Varying an antibody Fv against a TonB C-terminal domain

The starting design was an antibody Fv modelled against a TonB C-terminal domain-containing protein from Betaproteobacteria. It sat across a target helix and a neighbouring loop, making contact mainly through its heavy chain. Every structure here was predicted, and every binding outcome was inferred from those structures rather than measured.

Target sequence: MGRQLDEEAARRAEEQATRERSPSASSFRRARLFGRTDPNAQLVLYAEAWTRKIHFNTPFDTVRELVKQPHTQPIVTVAIRRDGSVESVTIVRSSGLPALDDAIRRIVHSQTPYLPFQPALAREFDVIEIRRTWHFDSAIRLY

Starting design: VH: QVQLQESGPGLVKPSETLSLTCTVSGFSVSDNILHWVRQAPGKGLEWLGVIYYGVLTYYNTPFTSRLTISVDTSKNQFSLKLSSVTAADTAVYYCARRRHTLLQHWGQGTLVTVSS VL: EIVLTQSPDFQSVTPKEKVTITCRASQSVGTNLHWYQQKPDQSPKLLIKHASTLLSGIPSRFSGSGSGTDFTLTINSLEAEDAATYYCQQNKAMPLTFGQGTKLEIK

This is the structural model for those sequences.
């Protein structure tokens, strides 16, 4: 726990990111979509297209043997930049299987680049965070 | 076995709405990324817009106020509506399917003439 | 918007000669540049993907090169069936854009 220099560096980075999100700065404006509904229709449509790409472009065989083991349905946040690149993949709640959690990261990264933001979205946000629960039945579905 | 086929009226009057349908087989409109492209007689290819998985559209800048792309999942069709047409909208209109980042499957095209 | 400028606009070419068509992008597209062939009264046909990869069934006399902003399509020994209009197209950024086209005719 005694990493005072690391904690101070993290605090300074957080303060810089906050200043850069001021009305005159654009590089750290973030939207968070932690469900399937939001007042911003453009965010909802973007996230739906994103989840459908995962669903339709990922063969279930990539996880079939893994999901036969007992597991929970993980919660994952994917942060996507305005150009469609992935900023980060965060396992918010693990599946209980490290190999399945790793497969999720590989699935998300393997399908880059994603759709760039529509102009209205790109004017307001630099990053969109999409949080979904991953279900592994006969297909990979994100709820 | 993938096929796309454009259909619609060949003649549209100025100021009216051009409406075209692309009927597809071999795949589902809701599972795919589908585009409209046009070509004025003797001119080059012009990208109009795209619909992603039946839910998200992205239109080329000159068309954002006039163009609507939508799907009809029950008929396995997707459509284009272009409002307030002029003679400049006379073109062959193509529907196309994107596979692996590429416009790989094209319809045969349909000519739409805008004249009074 | 990324503008693609092809050169030449038109070329009349003798059979068996080498043909070179260029495409210049207004900003870098990396290798996200693709080449299409369109014969009269036909839909465009994809020839080359990602600057240099020939699609299956495309004759080996076709080749592509380049990255960033400058790209070249080459037909090493032109055949009569190659008379067509050729387009470059980028998918690095929305909107997708095409070059203005290069029409090849046989002398």
């Amino acid at each position: 726990m005694g990493r005072q220099l690391d904690e101070e560096a993290a605090r300074r980075a957080e303060e810089q990111a906050t200043r850069e999100r001021s009305p005159s700065a654009s590089s750290f404006r973030r939207a968070r979509l932690f469900g399937r509904t939001d007042p911003n229709a453009q965010l909802v449509l973007y996230a739906e297209a994103w989840t459908r790409k995962i669903h339709f472009n990922t063969p279930f065989d990539t996880v079939r043997e893994l999901v036969k083991q007992p597991h929970t349905q993980p919660i994952v946040t994917v942060a996507i930049r305005r150009d469609g690149s992935v900023e980060s993949v965060t396992i918010v709640r693990s599946s209980g299987l490290p190999a399945l959690d790793d497969a999720i990261r590989r699935i998300v990264h393997s399908q880059t680049p994603y759709l760039p933001f529509q102009p209205a979205l790109a004017r307001e946000f630099d990053v969109i965070e999409i949080r979904r629960t991953w279900h592994f039945d006969s297909a990979i579905r994100l709820y | 076995q993938v096929q796309l086929q454009e259909s619609g009226p060949g003649l549209v009057k100025p100021s009216e709405t051009l409406s075209l349908t692309c009927t597809v087989s071999g795949f589902s409109v809701s599972d795919n990324i589908l585009h409209w492209v046009r070509q004025a007689p003797g001119k080059g290819l012009e990208w109009l817009g795209v619909i992603y998985y039946g839910v998200l559209t992205y239109y080329n800048t000159p068309f954002t106020s006039r163009l609507t792309i939508s799907v009809d999942t029950s008929k396995n069709q997707f459509s284009l509506k272009l409002s307030s047409v002029t003679a400049a909208d006379t073109a062959v209109y193509y529907c196309a399917r994107r596979r692996h980042t590429l416009l790989q499957h094209w319809g045969q095209g349909t000519l739409v003439t805008v004249s009074s | 918007e990324i503008v693609l400028t092809q050169s030449p606009d038109f070329q009349s070419v003798t059979p068996k000669e080498k043909v070179t068509i260029t495409c210049r992008a207004s900003q870098s597209v990396g290798t996200n540049l693709h080449w299409y062939q369109q014969k009269p009264d036909q839909s465009p046909k994809l020839l080359i993907k990602h600057a240099s990869t020939l699609l299956s069934g495309i004759p080996s006399r076709f080749s592509g090169s380049g990255s960033g902003t400058d790209f070249t399509l080459t037909i090493n020994s032109l055949e009569a069936e190659d008379a067509a209009t050729y387009y470059c197209q980028q998918n690095k950024a929305m909107p997708l854009t095409f070059g203005q086209g290069t029409k090849l005719e046989i002398k």

Residues are numbered sequentially along each chain, not by an antibody scheme. Heavy-chain Asp31, Tyr53 and Val55 lay along the helix, around target Ala49 to Phe56. Heavy-chain Tyr52 and Thr57 and light-chain Met94 met the loop at target Leu115 to Gln118, and heavy-chain Leu56 spanned both elements. Each step placed one mutation in the current lead, initially this design.

The first step was heavy-chain Asp31Ile, in CDR-H1, where the aspartate rested against target Phe56. Computationally, the variant bound less favorably than the current lead and was set aside. It had no reliable pose, so the contacts offered no explanation.

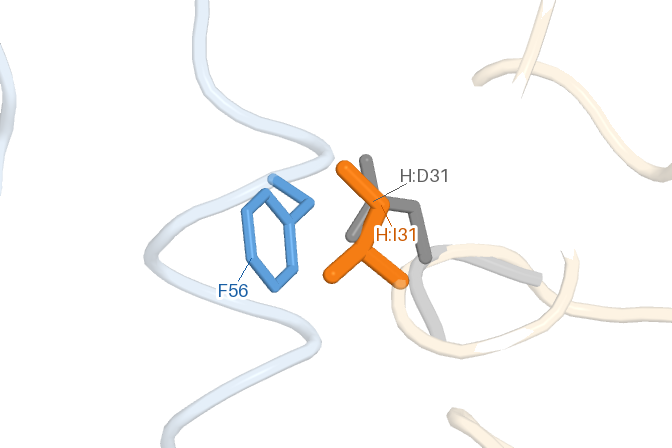
Heavy-chain Asp31Ile beside target Phe56, with the old side chain in gray, the new one in orange and the target in blue. Throughout, dashed lines are the polar contacts of just the one model drawn; the text follows the consensus of the predictions, so the two can differ.

Heavy-chain Tyr58Phe removed the hydroxyl from a CDR-H2 residue that grazed target Pro116, Phe117 and Gln118. The variant's predicted affinity sank below that of the current lead. Its placement was uncertain, but since only the hydroxyl differed, that polar group may have helped seat the ring against the loop.

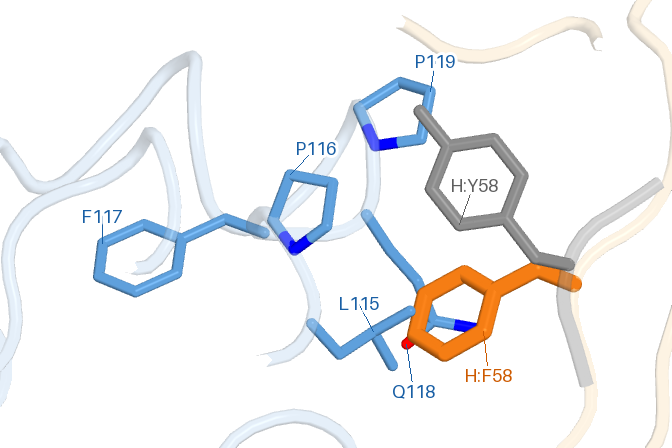
Heavy-chain Tyr58Phe, laid onto the earlier pose, near target Pro116, Phe117 and Gln118.

Heavy-chain Leu56His changed the CDR-H2 residue nestled among target Tyr46, Ala49, Leu115 and Gln118. Modelled affinity stood below that of the current lead. No dependable pose emerged, though a polar ring was plausibly a poor match for this largely hydrophobic patch.

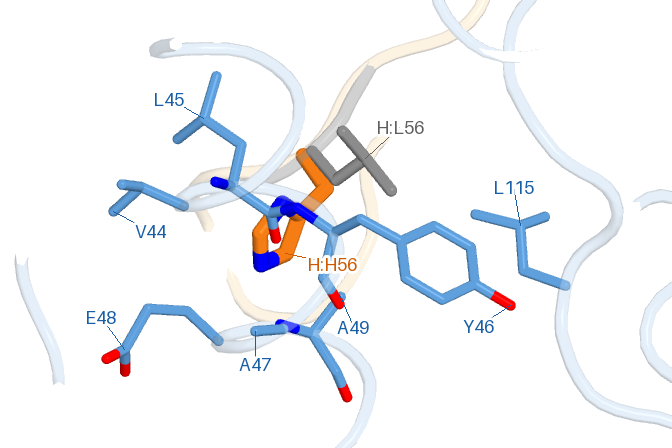
Heavy-chain Leu56His, laid onto the earlier pose, near target Tyr46, Ala49 and Leu115.

In CDR-H3, heavy-chain His100Tyr replaced a residue with no consistent target contact. The mutation shifted predicted binding favorably, and the variant became the current lead. The tyrosine lay against target Met1, Asn57 and Pro59, and its backbone hydrogen-bonded to Asn57. Hydrogen bonds also appeared from light-chain Asn32 to target Arg12 and Glu15, and from light-chain His50 to target Arg11. The gain may therefore have reflected a broader settling of the interface.

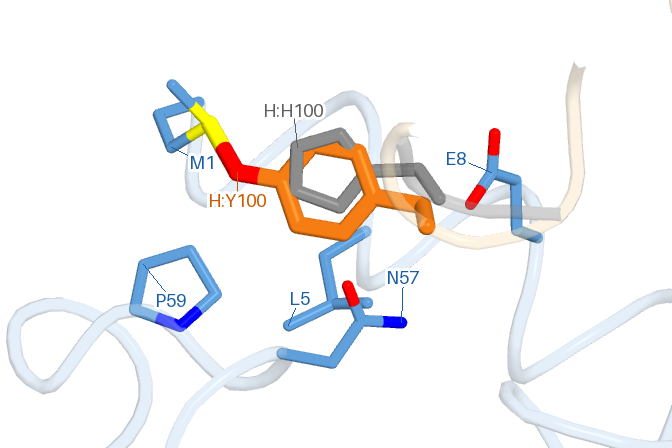
Heavy-chain His100Tyr near target Met1, Asn57 and Pro59, with the old binder laid onto the new pose.

Heavy-chain Tyr53Asp replaced a CDR-H2 ring that lay across target Arg52, Lys53 and Phe56 while its backbone bonded to Arg52. In the calculation, this binder compared unfavorably with the current lead. It could not be placed with confidence. An acid might seem suited to two basic neighbours, but the ring's broad packing was probably worth more.

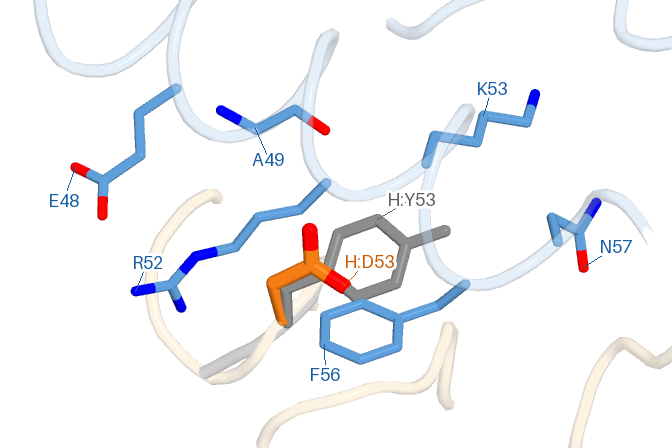
Heavy-chain Tyr53Asp, laid onto the earlier pose, near target Arg52, Lys53 and Phe56.

Heavy-chain Thr101Asn altered a CDR-H3 residue that leaned on target Arg12. Predicted affinity rose above that of the current lead, and the mutation was kept. The asparagine hydrogen-bonded to target Lys53 and the backbone of target Thr112, although the light chain lost its contacts with target Arg11 and Glu15. An amide can both donate and accept hydrogen bonds, which likely let it link helix and loop.

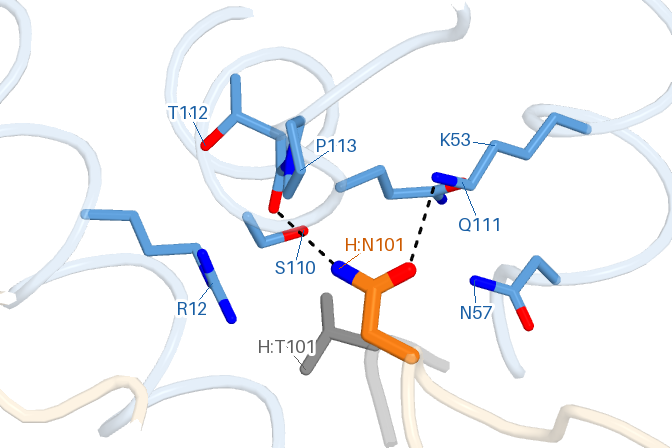
Heavy-chain Thr101Asn among target Arg12, Lys53 and Thr112.

Heavy-chain Tyr52Arg exchanged the CDR-H2 ring that touched target Leu115. Computed affinity stood far below that of the current lead. There was no trustworthy pose, but losing an aromatic face and bringing positive charge near target Lys53 could both have contributed.

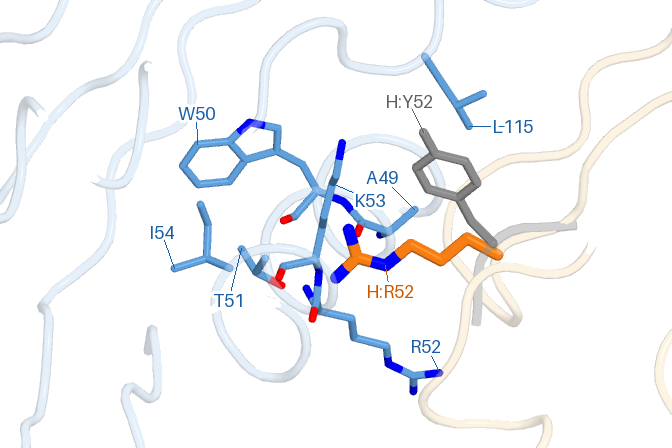
Heavy-chain Tyr52Arg, laid onto the earlier pose, near target Ala49, Lys53 and Leu115.

Light-chain Lys49Leu changed a framework residue with no lasting target contact. It left predicted binding about where it was and was not carried forward. The leucine met target Glu8, a contact that apparently added little.

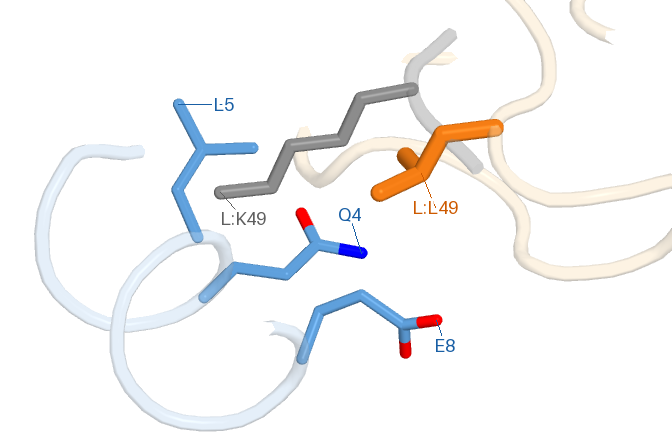
Light-chain Lys49Leu near target Gln4, Leu5 and Glu8.

Heavy-chain Leu56Asp put an acid in place of the leucine lying against target Tyr46, Ala49, Leu115 and Gln118. Computationally, the variant bound far less favorably than the current lead. It yielded no reliable pose. Together with the histidine result, this suggested that the patch disfavored polar groups, and buried charge most of all.

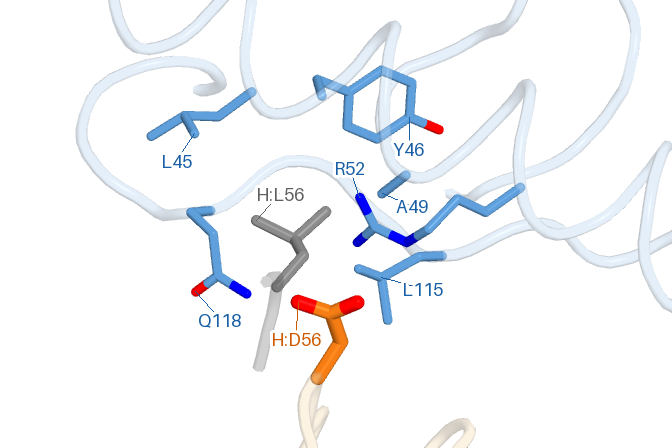
Heavy-chain Leu56Asp among target Tyr46, Ala49, Leu115 and Gln118.

In CDR-L3, light-chain Lys92Tyr replaced a residue that only brushed target Pro113. Expected affinity stayed level with that of the current lead, so the lysine remained. The tyrosine formed a hydrogen bond to target Arg19, which perhaps only replaced bonds to water.

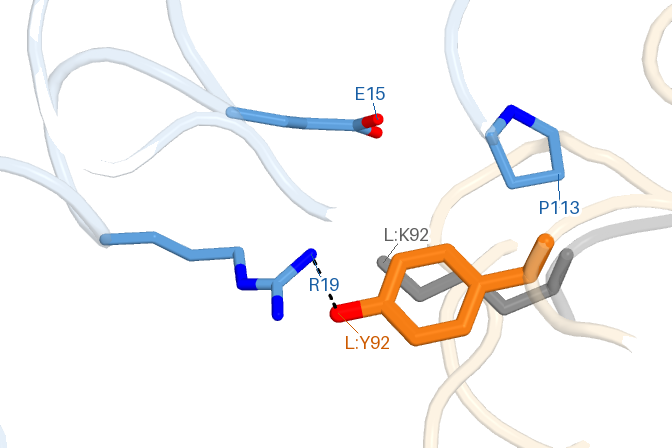
Light-chain Lys92Tyr near target Glu15, Arg19 and Pro113.

Heavy-chain Asp31Arg reversed the charge of the residue resting on target Phe56. Modelled affinity stood about level with that of the current lead, which was retained. The arginine also rested on Phe56, while light-chain Met94 lost contact with target Leu115. The sign of the charge seemed to matter little here.

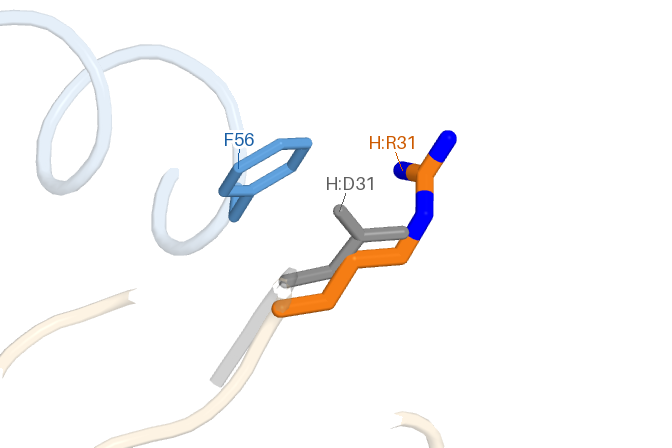
Heavy-chain Asp31Arg beside target Phe56.

Heavy-chain Tyr52Trp enlarged the ring that touched target Leu115. Placed in the current lead, it shifted predicted binding favorably and was carried forward. The tryptophan reached target Ala49, Lys53 and Tyr114 as well as Leu115. Heavy-chain Tyr53 gained contact with target Ala49, while light-chain Met94 lost its contact with Leu115. The larger aromatic surface probably filled the space between helix and loop in a way that charged, flexible arginine could not.

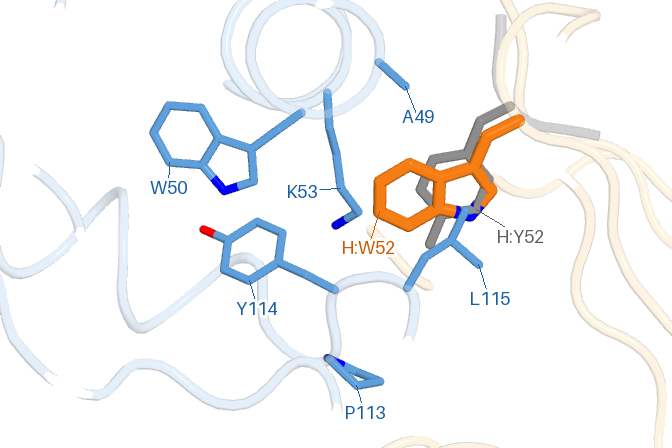
Heavy-chain Tyr52Trp among target Ala49, Lys53, Tyr114 and Leu115.

Heavy-chain Arg98Leu changed a CDR-H3 residue in glancing contact with target Lys53. This binder was computed to bind far more favorably than the current lead and took its place. The leucine itself only grazed target Lys53 and Asn57, so the likely benefit was removing a positive charge from beside the lysine. Heavy-chain Tyr53 gained a hydrogen bond to the backbone of target Arg52, and heavy-chain Asn101 gained one to the backbone of target Ser110, along with contact with Gln111. Heavy-chain Arg99 lost its bond to the backbone of target Phe56.

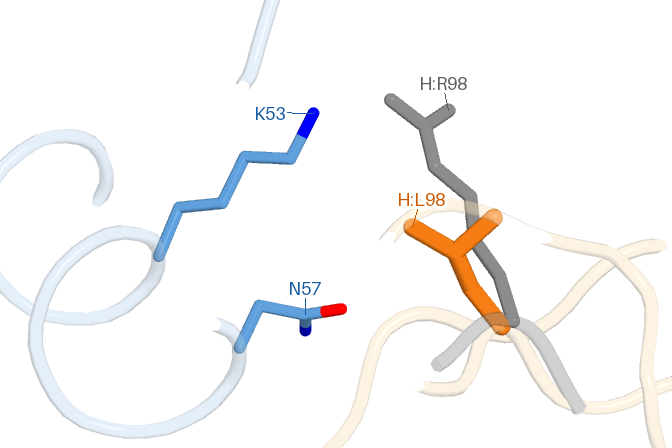
Heavy-chain Arg98Leu near target Lys53 and Asn57, with the old binder laid onto the new pose.

Heavy-chain Ser30Tyr altered a CDR-H1 residue whose backbone hydrogen-bonded to target Arg52. Predicted affinity stayed level, and the current lead kept its serine. The same bond persisted in the variant, presumably because it did not depend on the side chain.

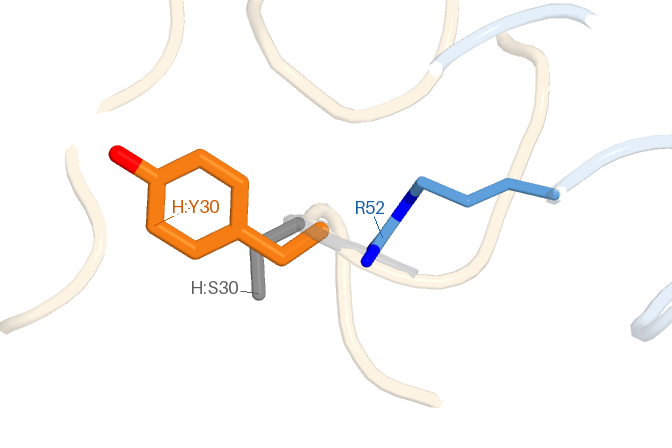
Heavy-chain Ser30Tyr beside target Arg52.

Heavy-chain Tyr100Gln replaced a residue that now lay on target Thr58 and Pro59, with its backbone bonded to target Asn57. Computed affinity stood level with that of the current lead, and the tyrosine stayed. The glutamine only skimmed Asn57 and Pro59, suggesting that the ring's packing was not essential in this background.

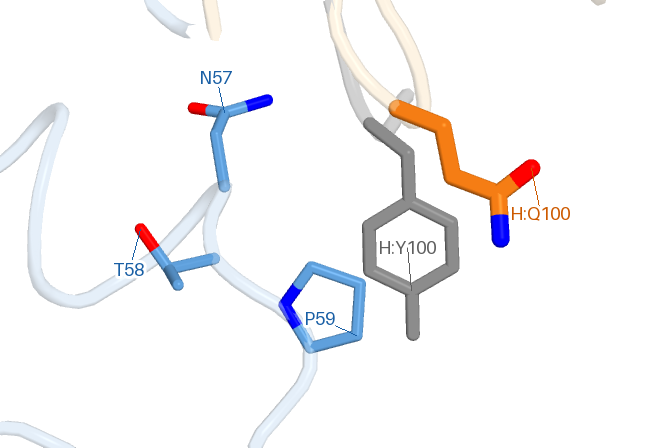
Heavy-chain Tyr100Gln near target Asn57, Thr58 and Pro59.

Heavy-chain Asn101Phe replaced the amide that bonded to target Lys53 and the backbones of Ser110 and Thr112 while touching Gln111. The mutation shifted modelled binding unfavorably and was dropped. The phenylalanine lay against target Ser110 and Gln111 without those bonds. The pose moved, and heavy-chain Tyr53 lost its contact with target Ala49 and its bonds to the backbones of Arg52 and Lys53. Bulk apparently could not substitute for the polar network.

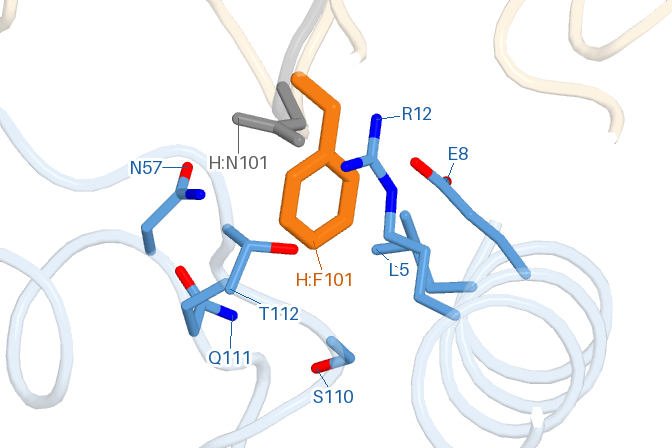
Heavy-chain Asn101Phe near target Ser110, Gln111 and Thr112, with the old binder laid onto the new pose.

Heavy-chain Asp31Val removed an aspartate that by now formed a salt bridge with target Arg52 besides touching Phe56. Computationally, the variant bound comparably to the current lead and was not adopted. The valine kept the Phe56 contact, so the salt bridge seemed dispensable. The contacts did not explain why the similar isoleucine had fared worse in the starting design.

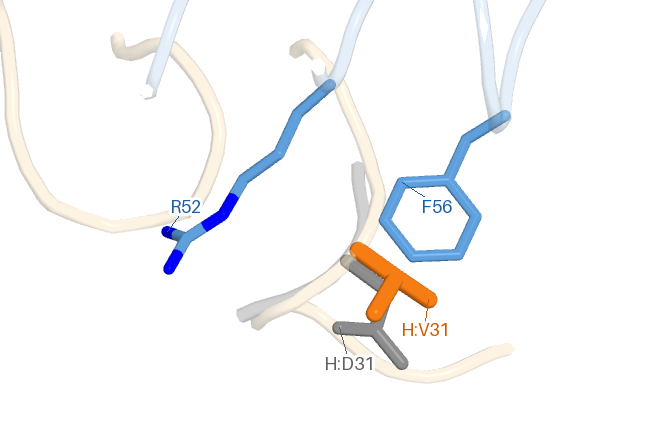
Heavy-chain Asp31Val beside target Arg52 and Phe56.

The best design overall carried heavy-chain His100Tyr, Thr101Asn, Tyr52Trp and Arg98Leu. It was predicted to bind far better than the start, and its interface was modelled with confidence.

Final design: VH: QVQLQESGPGLVKPSETLSLTCTVSGFSVSDNILHWVRQAPGKGLEWLGVIWYGVLTYYNTPFTSRLTISVDTSKNQFSLKLSSVTAADTAVYYCARLRYNLLQHWGQGTLVTVSS VL: EIVLTQSPDFQSVTPKEKVTITCRASQSVGTNLHWYQQKPDQSPKLLIKHASTLLSGIPSRFSGSGSGTDFTLTINSLEAEDAATYYCQQNKAMPLTFGQGTKLEIK

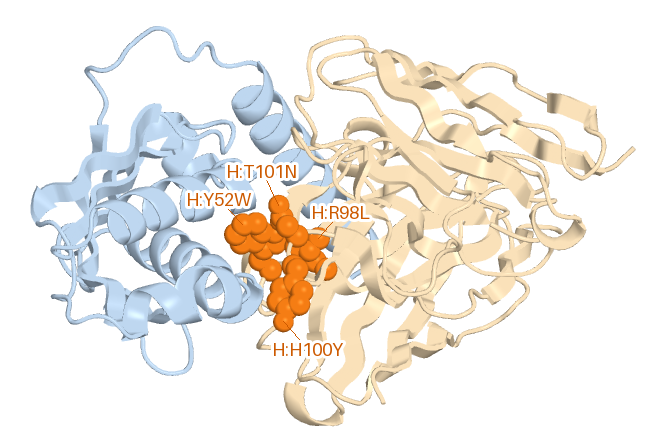
The final complex, with the target in pale blue, the binder in pale orange and side chains that differ from the start as orange spheres.

Against this target, the predictions favored a binder that spanned the helix and adjacent loop with heavy-chain CDR-H2. That meant a large aromatic at position 52 between target Ala49 and Leu115, tyrosine at 53 along the helix, leucine at 56 on the hydrophobic patch, and tyrosine, hydroxyl included, at 58 beside target Leu115 and Pro116. In heavy-chain CDR-H3, they favored an uncharged residue such as leucine at 98 and a small amide at 101 that could bond to target Lys53 and the nearby backbone. At 100, tyrosine was preferred to histidine, and glutamine later served about as well.

The mutations tried at heavy-chain 30 and light-chain 49 and 92 made little predicted difference, and none at heavy-chain 31 helped. The heavy-chain features to avoid were positive charge near target Lys53, polar or charged residues at 56, charged replacements for the rings at 52 and 53, and a bulky nonpolar ring at 101.